# Designing a nanobody against a papain inhibitor

The target was the papain inhibitor from Streptomycetaceae: MREFRRVRRVRFAACALVAAATGITLAAGPASADIPIGQKMTGKMTYYTDKGYGACGTPIDASSQDLVAIPAAWWTTPNPNNDPLCRGVSVEVSYNGRTIRVPVRDKCPSCDRTHIDLSQAAFAKLAPLDRGVVNGITWKFVR

The starting nanobody, numbered sequentially rather than by an antibody scheme, was: DVQLQASGGGSVQAGGSLRLSCVASQNIVETYAMGWYRQVPGSQRERVALIFRSNILYAGSVEGRFTISRDNAKNSIYLQMNNLKPEDSAVYYCRAAGDGEYWGQGTQVTVSS

The two are predicted to dock like this:
Amino acid sequence: MREFRRVRRVRFAACALVAAATGITLAAGPASADIPIGQKMTGKMTYYTDKGYGACGTPIDASSQDLVAIPAAWWTTPNPNNDPLCRGVSVEVSYNGRTIRVPVRDKCPSCDRTHIDLSQAAFAKLAPLDRGVVNGITWKFVR
Amino acid sequence: DVQLQASGGGSVQAGGSLRLSCVASQNIVETYAMGWYRQVPGSQRERVALIFRSNILYAGSVEGRFTISRDNAKNSIYLQMNNLKPEDSAVYYCRAAGDGEYWGQGTQVTVSS
Repeated sequence: MREFRRVRRVRFAACALVAAATGITLAAGPASADIPIGQKMTGKMTYYTDKGYGACGTPIDASSQDLVAIPAAWWTTPNPNNDPLCRGVSVEVSYNGRTIRVPVRDKCPSCDRTHIDLSQAAFAKLAPLDRGVVNGITWKFVR
Repeated sequence: DVQLQASGGGSVQAGGSLRLSCVASQNIVETYAMGWYRQVPGSQRERVALIFRSNILYAGSVEGRFTISRDNAKNSIYLQMNNLKPEDSAVYYCRAAGDGEYWGQGTQVTVSS
């Protein structure tokens, strides 16, 4: 299990000579590249049916297998096969009182940051296929 | 809002062909679930064909005879209906689903023996 407590690279503000009453502002860069396990997001879901090799380098059949393609913005490794998203990470998706958990196996280049692209088999467990696009889902990365 | 206009219905003898067209008022045919549905009086609408991204689905009763397609430049989808049978007679509706659900006006298809 990968925990969100993995050591982040924390930049300490080394300015010891400024005694402002407002405290120390850490010069934090952008949000850590670590996968935010357990952090809920609100977005939309779509589905796809591709067969072949997914971004994680394993064979997929999105028409019949439960899996998810994750927006490109979350991928950090030039060869996606080696990305941390491919190592035991799943997504838990909730819609209309139903919740499913599906493994990350693929990358969605066209998805906005909170838009997940489910396999057809997985999407069908949450909504009818003729919806195509379903807004108002919640999802999170899990172990 | 999205507006859909379906056309191409008519009367044809059994074994004949028709091509339905549906034009969308916005550039949505690549991003929305687009489909053809049909309804006979007294029944609920039934899905005939659906196209969404690379996914195409057909009702079993029309598979091999009907072909859904889209032309992104014209914001349109089509339904090529070959080897028509009397049981294909219905009002055919174009549907788009994405941010919302939108229906076109029906177009009548009548297949006579």

Every structure and every effect reported here was computed, not measured.

## Round 1: Phe52Leu + Arg53Tyr

The predicted effect of Phe52Leu + Arg53Tyr on binding, judged against the starting design, was a large reduction. In the binder's CDR2, Phe52 had rested against target Thr46, Tyr47, Gly132 and Val133. Its neighbour Arg53 had formed a salt bridge with target Asp117 and hydrogen bonds to Thr46 and the Tyr47 backbone.

The variant could not be placed reliably on the target. Leucine lacks a flat ring and tyrosine lacks a positive charge, so either mutation could have been responsible. The starting design remained the template, meaning the best design so far.

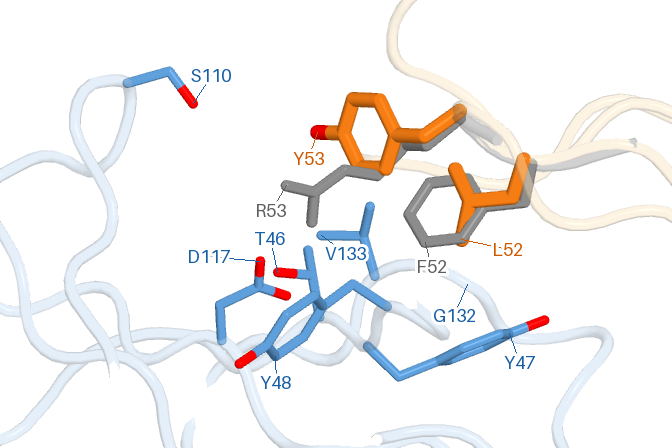
Phe52Leu + Arg53Tyr laid onto the template's pose, with old side chains gray, new ones orange, and target residues including Thr46, Tyr47, Asp117 and Val133 blue. Here and below, any dashes link polar atoms that lie close in one sampled model; the discussion ignores those that don't recur across predictions.

## Round 2: Arg95Lys + Ala97Ile

The short version for Arg95Lys + Ala97Ile: much worse predicted binding than the template. In CDR3, Arg95 had lain against target Asp130 and hydrogen-bonded to its backbone, while binder Ala97 had grazed target Asp130 and Arg131.

No dependable binding position emerged. Lysine kept the charge but may have lacked arginine's reach, or the branched isoleucine may have crowded the target. Neither was kept.

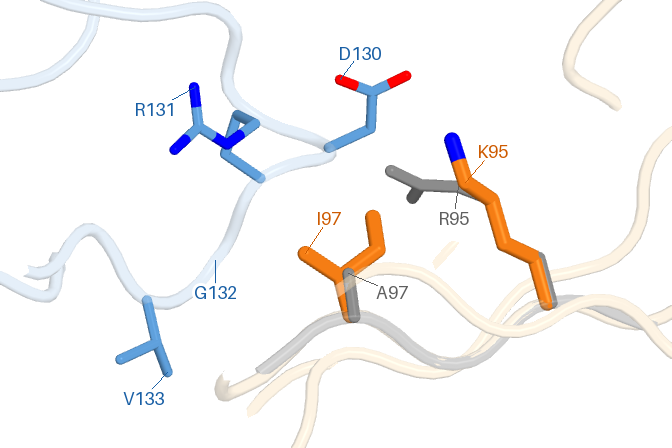
Arg95Lys + Ala97Ile overlaid on the template's pose, with target Asp130, Arg131, Gly132 and Val133.

## Round 3: Phe52Trp + Arg95His

For Phe52Trp + Arg95His, the computed verdict was a severely impaired binder, and the template stood. The variant's placement was uncertain, leaving only the old contacts as a guide. Tryptophan's double ring may have been too large for the patch around target Tyr47 and Val133. Histidine, shorter than arginine and mostly uncharged, may have failed to reach the backbone of target Asp130.

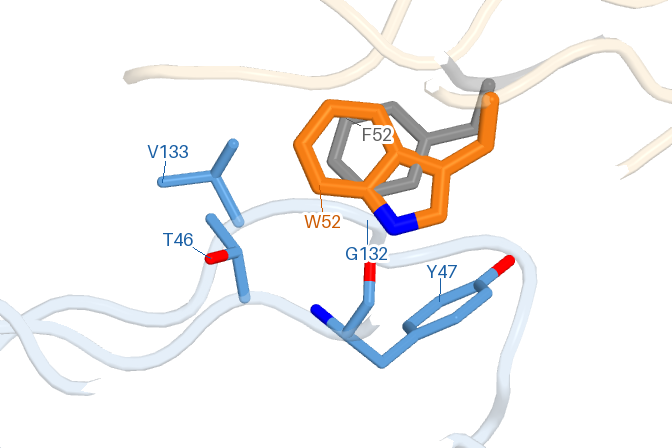
Phe52Trp overlaid on the template's pose, with target Thr46, Tyr47, Gly132 and Val133.

## Round 4: Phe52Ile + Asn55His

Phe52Ile + Asn55His was predicted to weaken binding greatly, so the template was unchanged. Both CDR2 residues had touched target Tyr47, and Asn55 had also met target Thr49. The variant had no well-defined position on the target. Isoleucine, branched near the backbone, may have been a poor substitute for a flat ring, and histidine added bulk against the same target tyrosine.

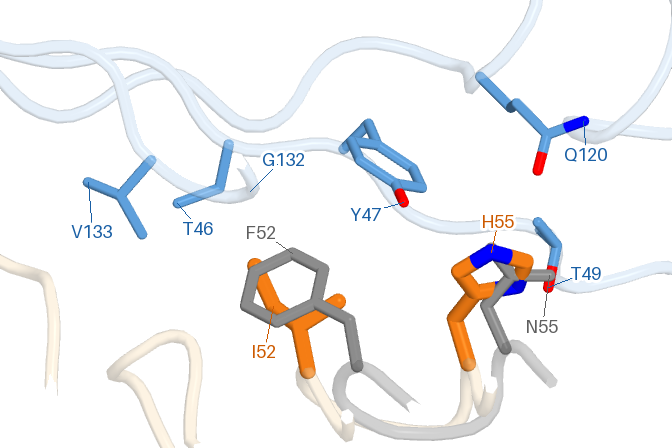
Phe52Ile + Asn55His, with target residues including Tyr47, Thr49, Gln120 and Val133.

## Round 5: Ser54Lys + Asp99Glu

With Ser54Lys + Asp99Glu swapped in, the nanobody ended up a stronger predicted binder than the template. Ser54 in CDR2 had only brushed target Thr49 and Asp50, whereas lysine formed a salt bridge with Asp50. Asp99 in CDR3 had scarcely reached target Asn135, whereas glutamate, one carbon longer, hydrogen-bonded to it and formed a salt bridge with target Lys44.

Elsewhere, binder Arg95 lost its packing against target Asp130 but kept the backbone hydrogen bond. Longer side chains reaching opposite charges plausibly explained the gain, though their shares could not be separated. This variant became the template.

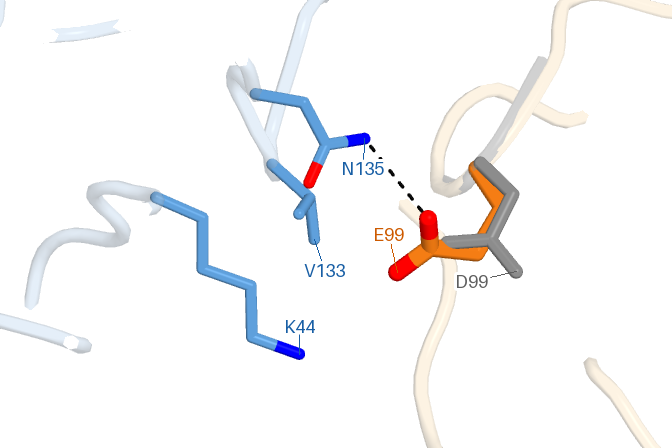
Asp99Glu, with target Lys44, Val133 and Asn135.

## Round 6: Tyr32Phe + Asn55Ala

The predicted effect of Tyr32Phe + Asn55Ala, judged against the new template, was a large improvement in binding. Position 32 in CDR1 made no lasting target contact with or without its hydroxyl. In the template, Asn55 had leaned on target Tyr47 and Thr49 and hydrogen-bonded to Gln120, while alanine only skimmed these residues.

The contacts did not explain the gain. A smaller residue may have let CDR2 settle more comfortably, or Phe32 may have influenced the binder's own loops. Both mutations were carried forward into the template.

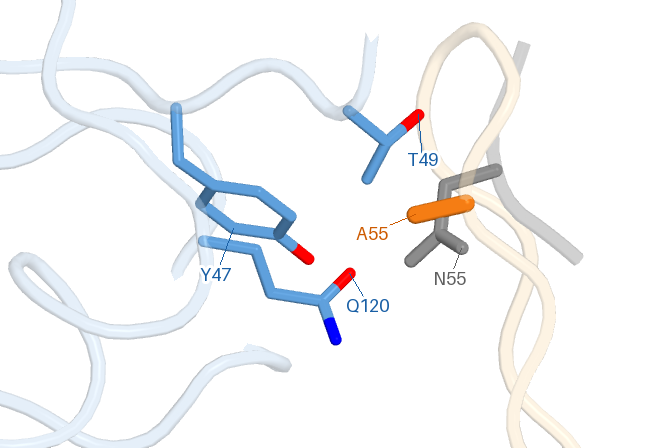
Asn55Ala, with target Tyr47, Thr49 and Gln120.

## Round 7: Leu57Phe + Gly98Ser

In short, Leu57Phe + Gly98Ser was expected to bind far worse than the template. Leu57 in CDR2 had made a hydrophobic contact with target Leu129, and Gly98 in CDR3 had lightly touched target Arg131 and Val133.

The modelled complex was too uncertain to show new contacts. A rigid ring may have fitted poorly against target Leu129, or CDR3 may have needed the backbone freedom of glycine. Both mutations were dropped.

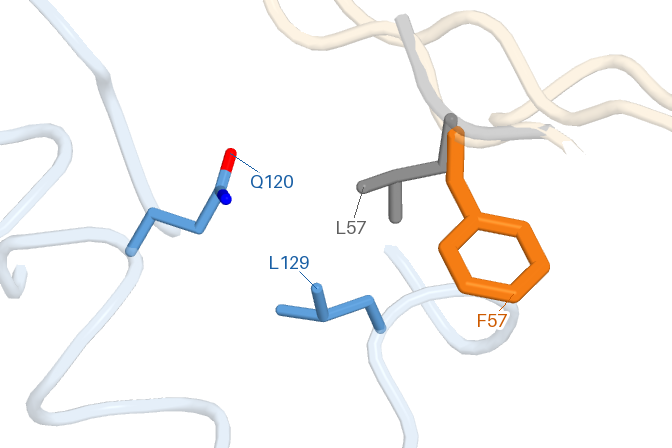
Leu57Phe overlaid on the template's pose, with target Gln120 and Leu129.

## Round 8: Phe52Val + Arg95Leu

The computed verdict on Phe52Val + Arg95Leu was a much poorer binder than the template, which was retained. No reliable arrangement of the complex was found. Valine was probably too small to span target Tyr47, Gly132 and Val133 as phenylalanine had. Leucine's side chain could not donate the hydrogen bond that arginine had given the backbone of target Asp130, so either loss might have mattered.

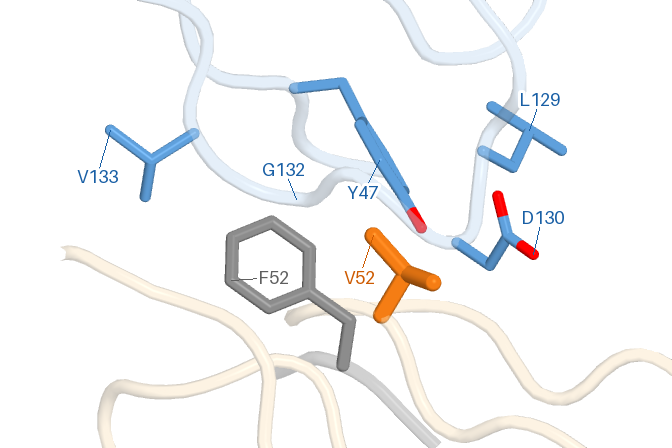
Phe52Val overlaid on the template's pose, with target residues including Tyr47, Gly132 and Val133.

## Round 9: Arg53Pro + Leu57Ser

Arg53Pro + Leu57Ser was predicted to weaken binding sharply relative to the template and was set aside. Its binding position was unresolved. Proline could replace neither arginine's salt bridge with target Asp117 nor its hydrogen bond to the Tyr47 backbone, and it may also have distorted CDR2. Small, polar serine offered little to cover target Leu129.

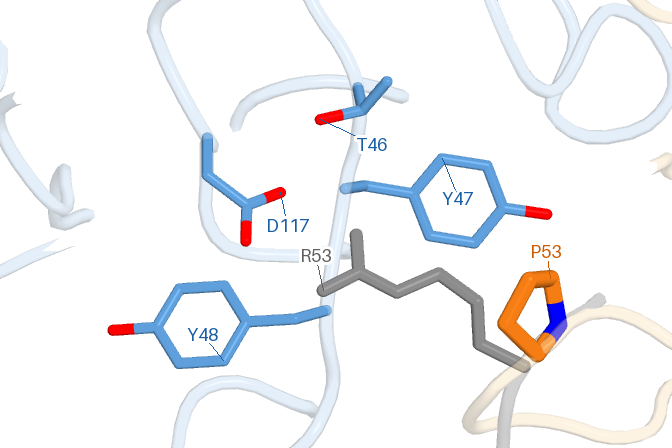
Arg53Pro overlaid on the template's pose, with target Thr46, Tyr47, Tyr48 and Asp117.

## Round 10: Ala55Tyr + Leu57Glu

Swapping in Ala55Tyr + Leu57Glu gave a far weaker predicted binder, and the template stayed. Where alanine had made only glancing contact, Tyr55 pressed against target Tyr47, Thr49, Gln120 and Leu129. Binder Glu57, however, lost leucine's hold on target Leu129 and found no steady partner.

Added contact at one position thus did not guarantee a better design. A charge beside a hydrophobic target residue may have been costly, or the tyrosine's bulk may itself have been unfavorable.

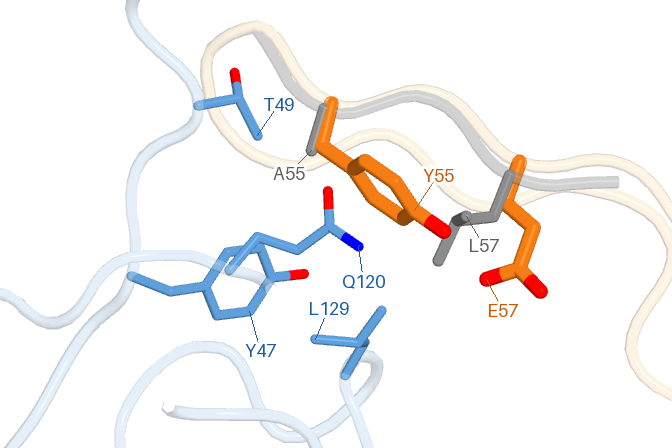
Ala55Tyr + Leu57Glu, with target Tyr47, Thr49, Gln120 and Leu129.

## Round 11: Leu50Ile + Ala55Leu

Judged against the template, the modelled effect of Leu50Ile + Ala55Leu was a large loss of binding. Leu50 in CDR2 had nestled against target Leu129 and Asp130, but the variant's contacts could not be established. Isoleucine kept the hydrophobic character while moving the branch point, which may have spoiled the fit. Alternatively, leucine at binder position 55 may have crowded target Tyr47, Thr49 and Gln120. The pair was discarded.

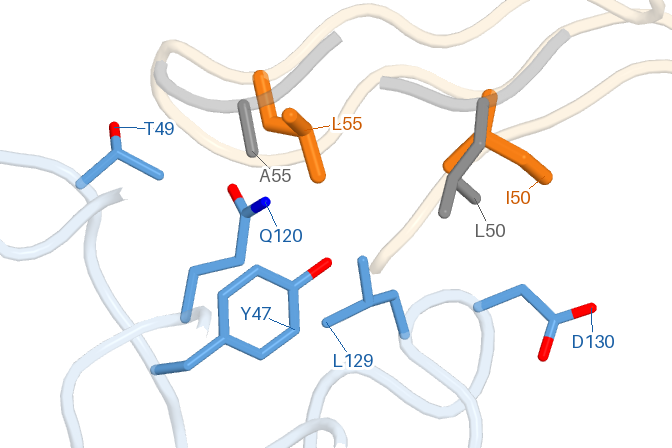
Leu50Ile + Ala55Leu, with target Tyr47, Thr49, Gln120, Leu129 and Asp130.

## Round 12: Arg53Gly + Leu57Tyr

The short version for Arg53Gly + Leu57Tyr: much weaker predicted binding, and no change of template. The nanobody found no convincing position on the target. Glycine removed the whole side chain that had engaged target Asp117 and Tyr47. Tyrosine put a larger, more polar group where leucine had met target Leu129, and both changes were plausible causes.

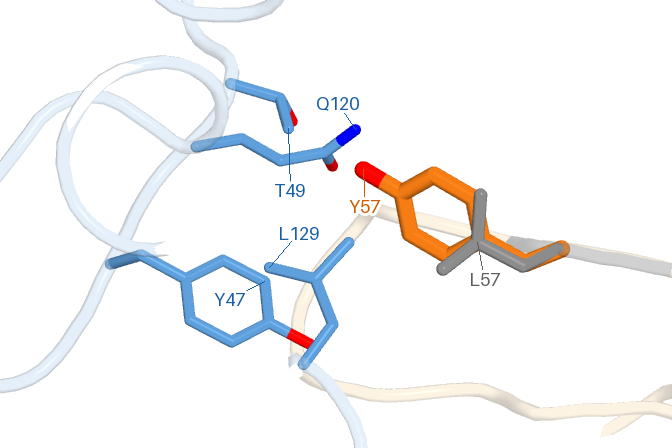
Leu57Tyr overlaid on the template's pose, with target Tyr47, Thr49, Gln120 and Leu129.

## Round 13: Arg53Gly + Gly98Ala

For Arg53Gly + Gly98Ala, the predicted verdict was a heavily impaired binder compared with the template, and neither mutation was kept. The binding geometry was again unclear. A second setback with Arg53Gly pointed toward the lost salt bridge with target Asp117, but did not isolate it. Even alanine's methyl group might have restricted CDR3 beside target Arg131 and Val133.

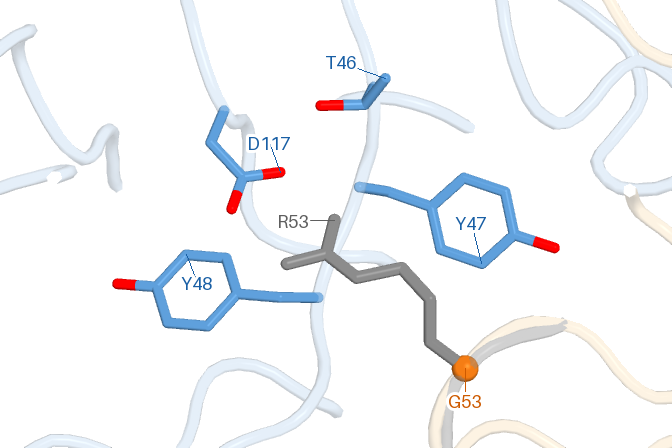
Arg53Gly overlaid on the template's pose, with target Thr46, Tyr47, Tyr48 and Asp117.

## Round 14: Phe52His + Ala55Asn

Phe52His + Ala55Asn was predicted to weaken binding greatly, leaving the template in place. No trustworthy complex emerged. Histidine kept a ring, but a smaller and more polar one that may have suited target Tyr47, Gly132 and Val133 less well. Restoring binder Asn55 also undid one of the mutations from round 6, so histidine could not take the blame alone.

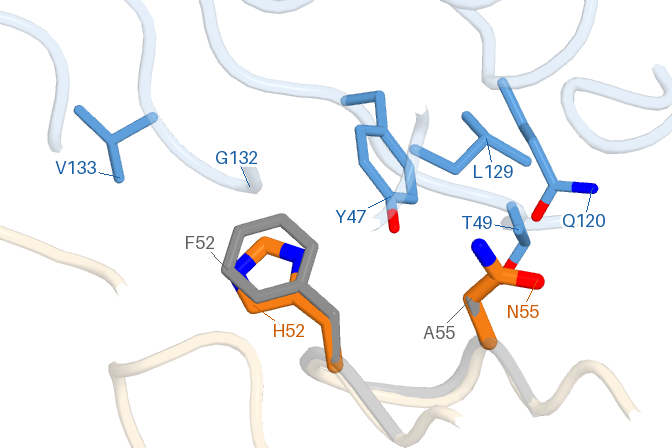
Phe52His + Ala55Asn overlaid on the template's pose, with target residues including Tyr47, Thr49, Gln120 and Val133.

## Round 15: Arg53Gly + Lys54Leu

With Arg53Gly + Lys54Leu, the nanobody ended up a far weaker predicted binder than the template. The adjacent positive side chains in CDR2 had paired with target Asp117 and Asp50, respectively. Neither replacement could form a salt bridge, which plausibly explained why the variant had no settled placement. It was not carried forward.

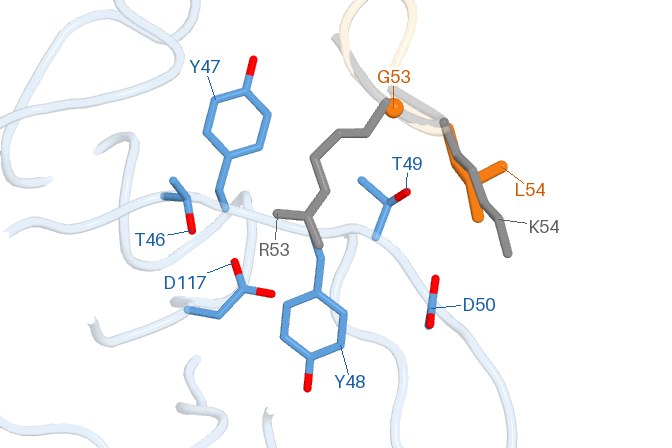
Arg53Gly + Lys54Leu overlaid on the template's pose, with target residues including Tyr47, Asp50 and Asp117.

## Round 16: Ala97Gln + Gly98Tyr

The predicted effect of Ala97Gln + Gly98Tyr on binding was a large reduction, so the template was kept. The original CDR3 residues had made only faint contact, whereas Gln97 lay against target Arg131 and Tyr98 against target Val133. Meanwhile, binder Arg95 lost its hydrogen bond to the backbone of target Asp130. The added bulk may have shifted the loop, gaining packing at the cost of a more useful polar contact.

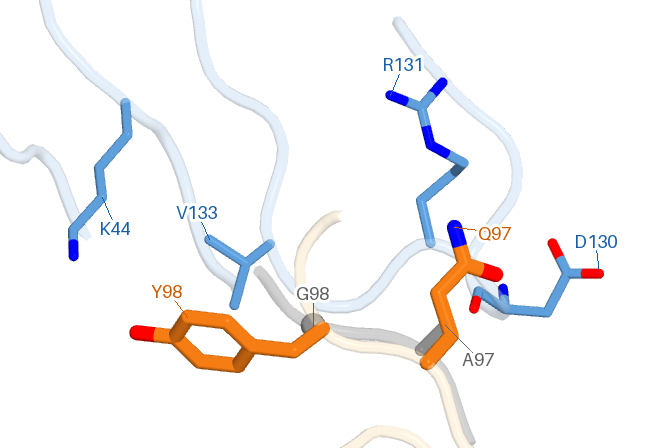
Ala97Gln + Gly98Tyr, with target Lys44, Asp130, Arg131 and Val133.

## The best design

The best design came from round 6 and carried Tyr32Phe + Ser54Lys + Asn55Ala + Asp99Glu. It was predicted to bind far better than the starting nanobody, with a confidently modelled interface.

Its sequence was: DVQLQASGGGSVQAGGSLRLSCVASQNIVETFAMGWYRQVPGSQRERVALIFRKAILYAGSVEGRFTISRDNAKNSIYLQMNNLKPEDSAVYYCRAAGEGEYWGQGTQVTVSS

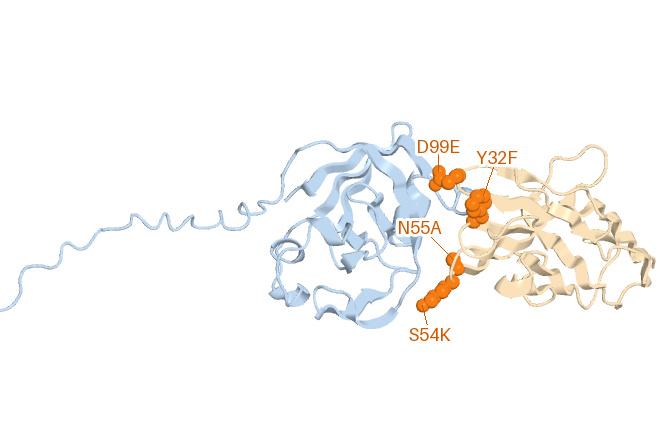
The whole final complex, with the target pale blue, the binder pale orange, and side chains that differ from the start as orange spheres.

## What this target wanted from a binder

The predictions favored hydrophobic side chains in CDR2, with Phe52 against target Tyr47, Gly132 and Val133, Leu50 against target Leu129 and Asp130, and Leu57 against target Leu129. They also favored long, charged side chains: binder Arg53 for target Asp117, binder Lys54 for target Asp50, and binder Glu99 for target Lys44 and Asn135. Target Asp130 received hydrogen bonds from the binder's framework Tyr37, which was never varied, and, at its backbone, from binder Arg95.

Because mutations always came in pairs, each single-position preference remained an inference. With that caution, the predictions favored keeping binder positions 55, 97 and 98 small, as alanine, alanine and glycine. They argued against removing the positive charges in CDR2, adding bulk merely to gain contact, and replacing Leu50, Phe52, Leu57 or Arg95, even with chemically similar residues.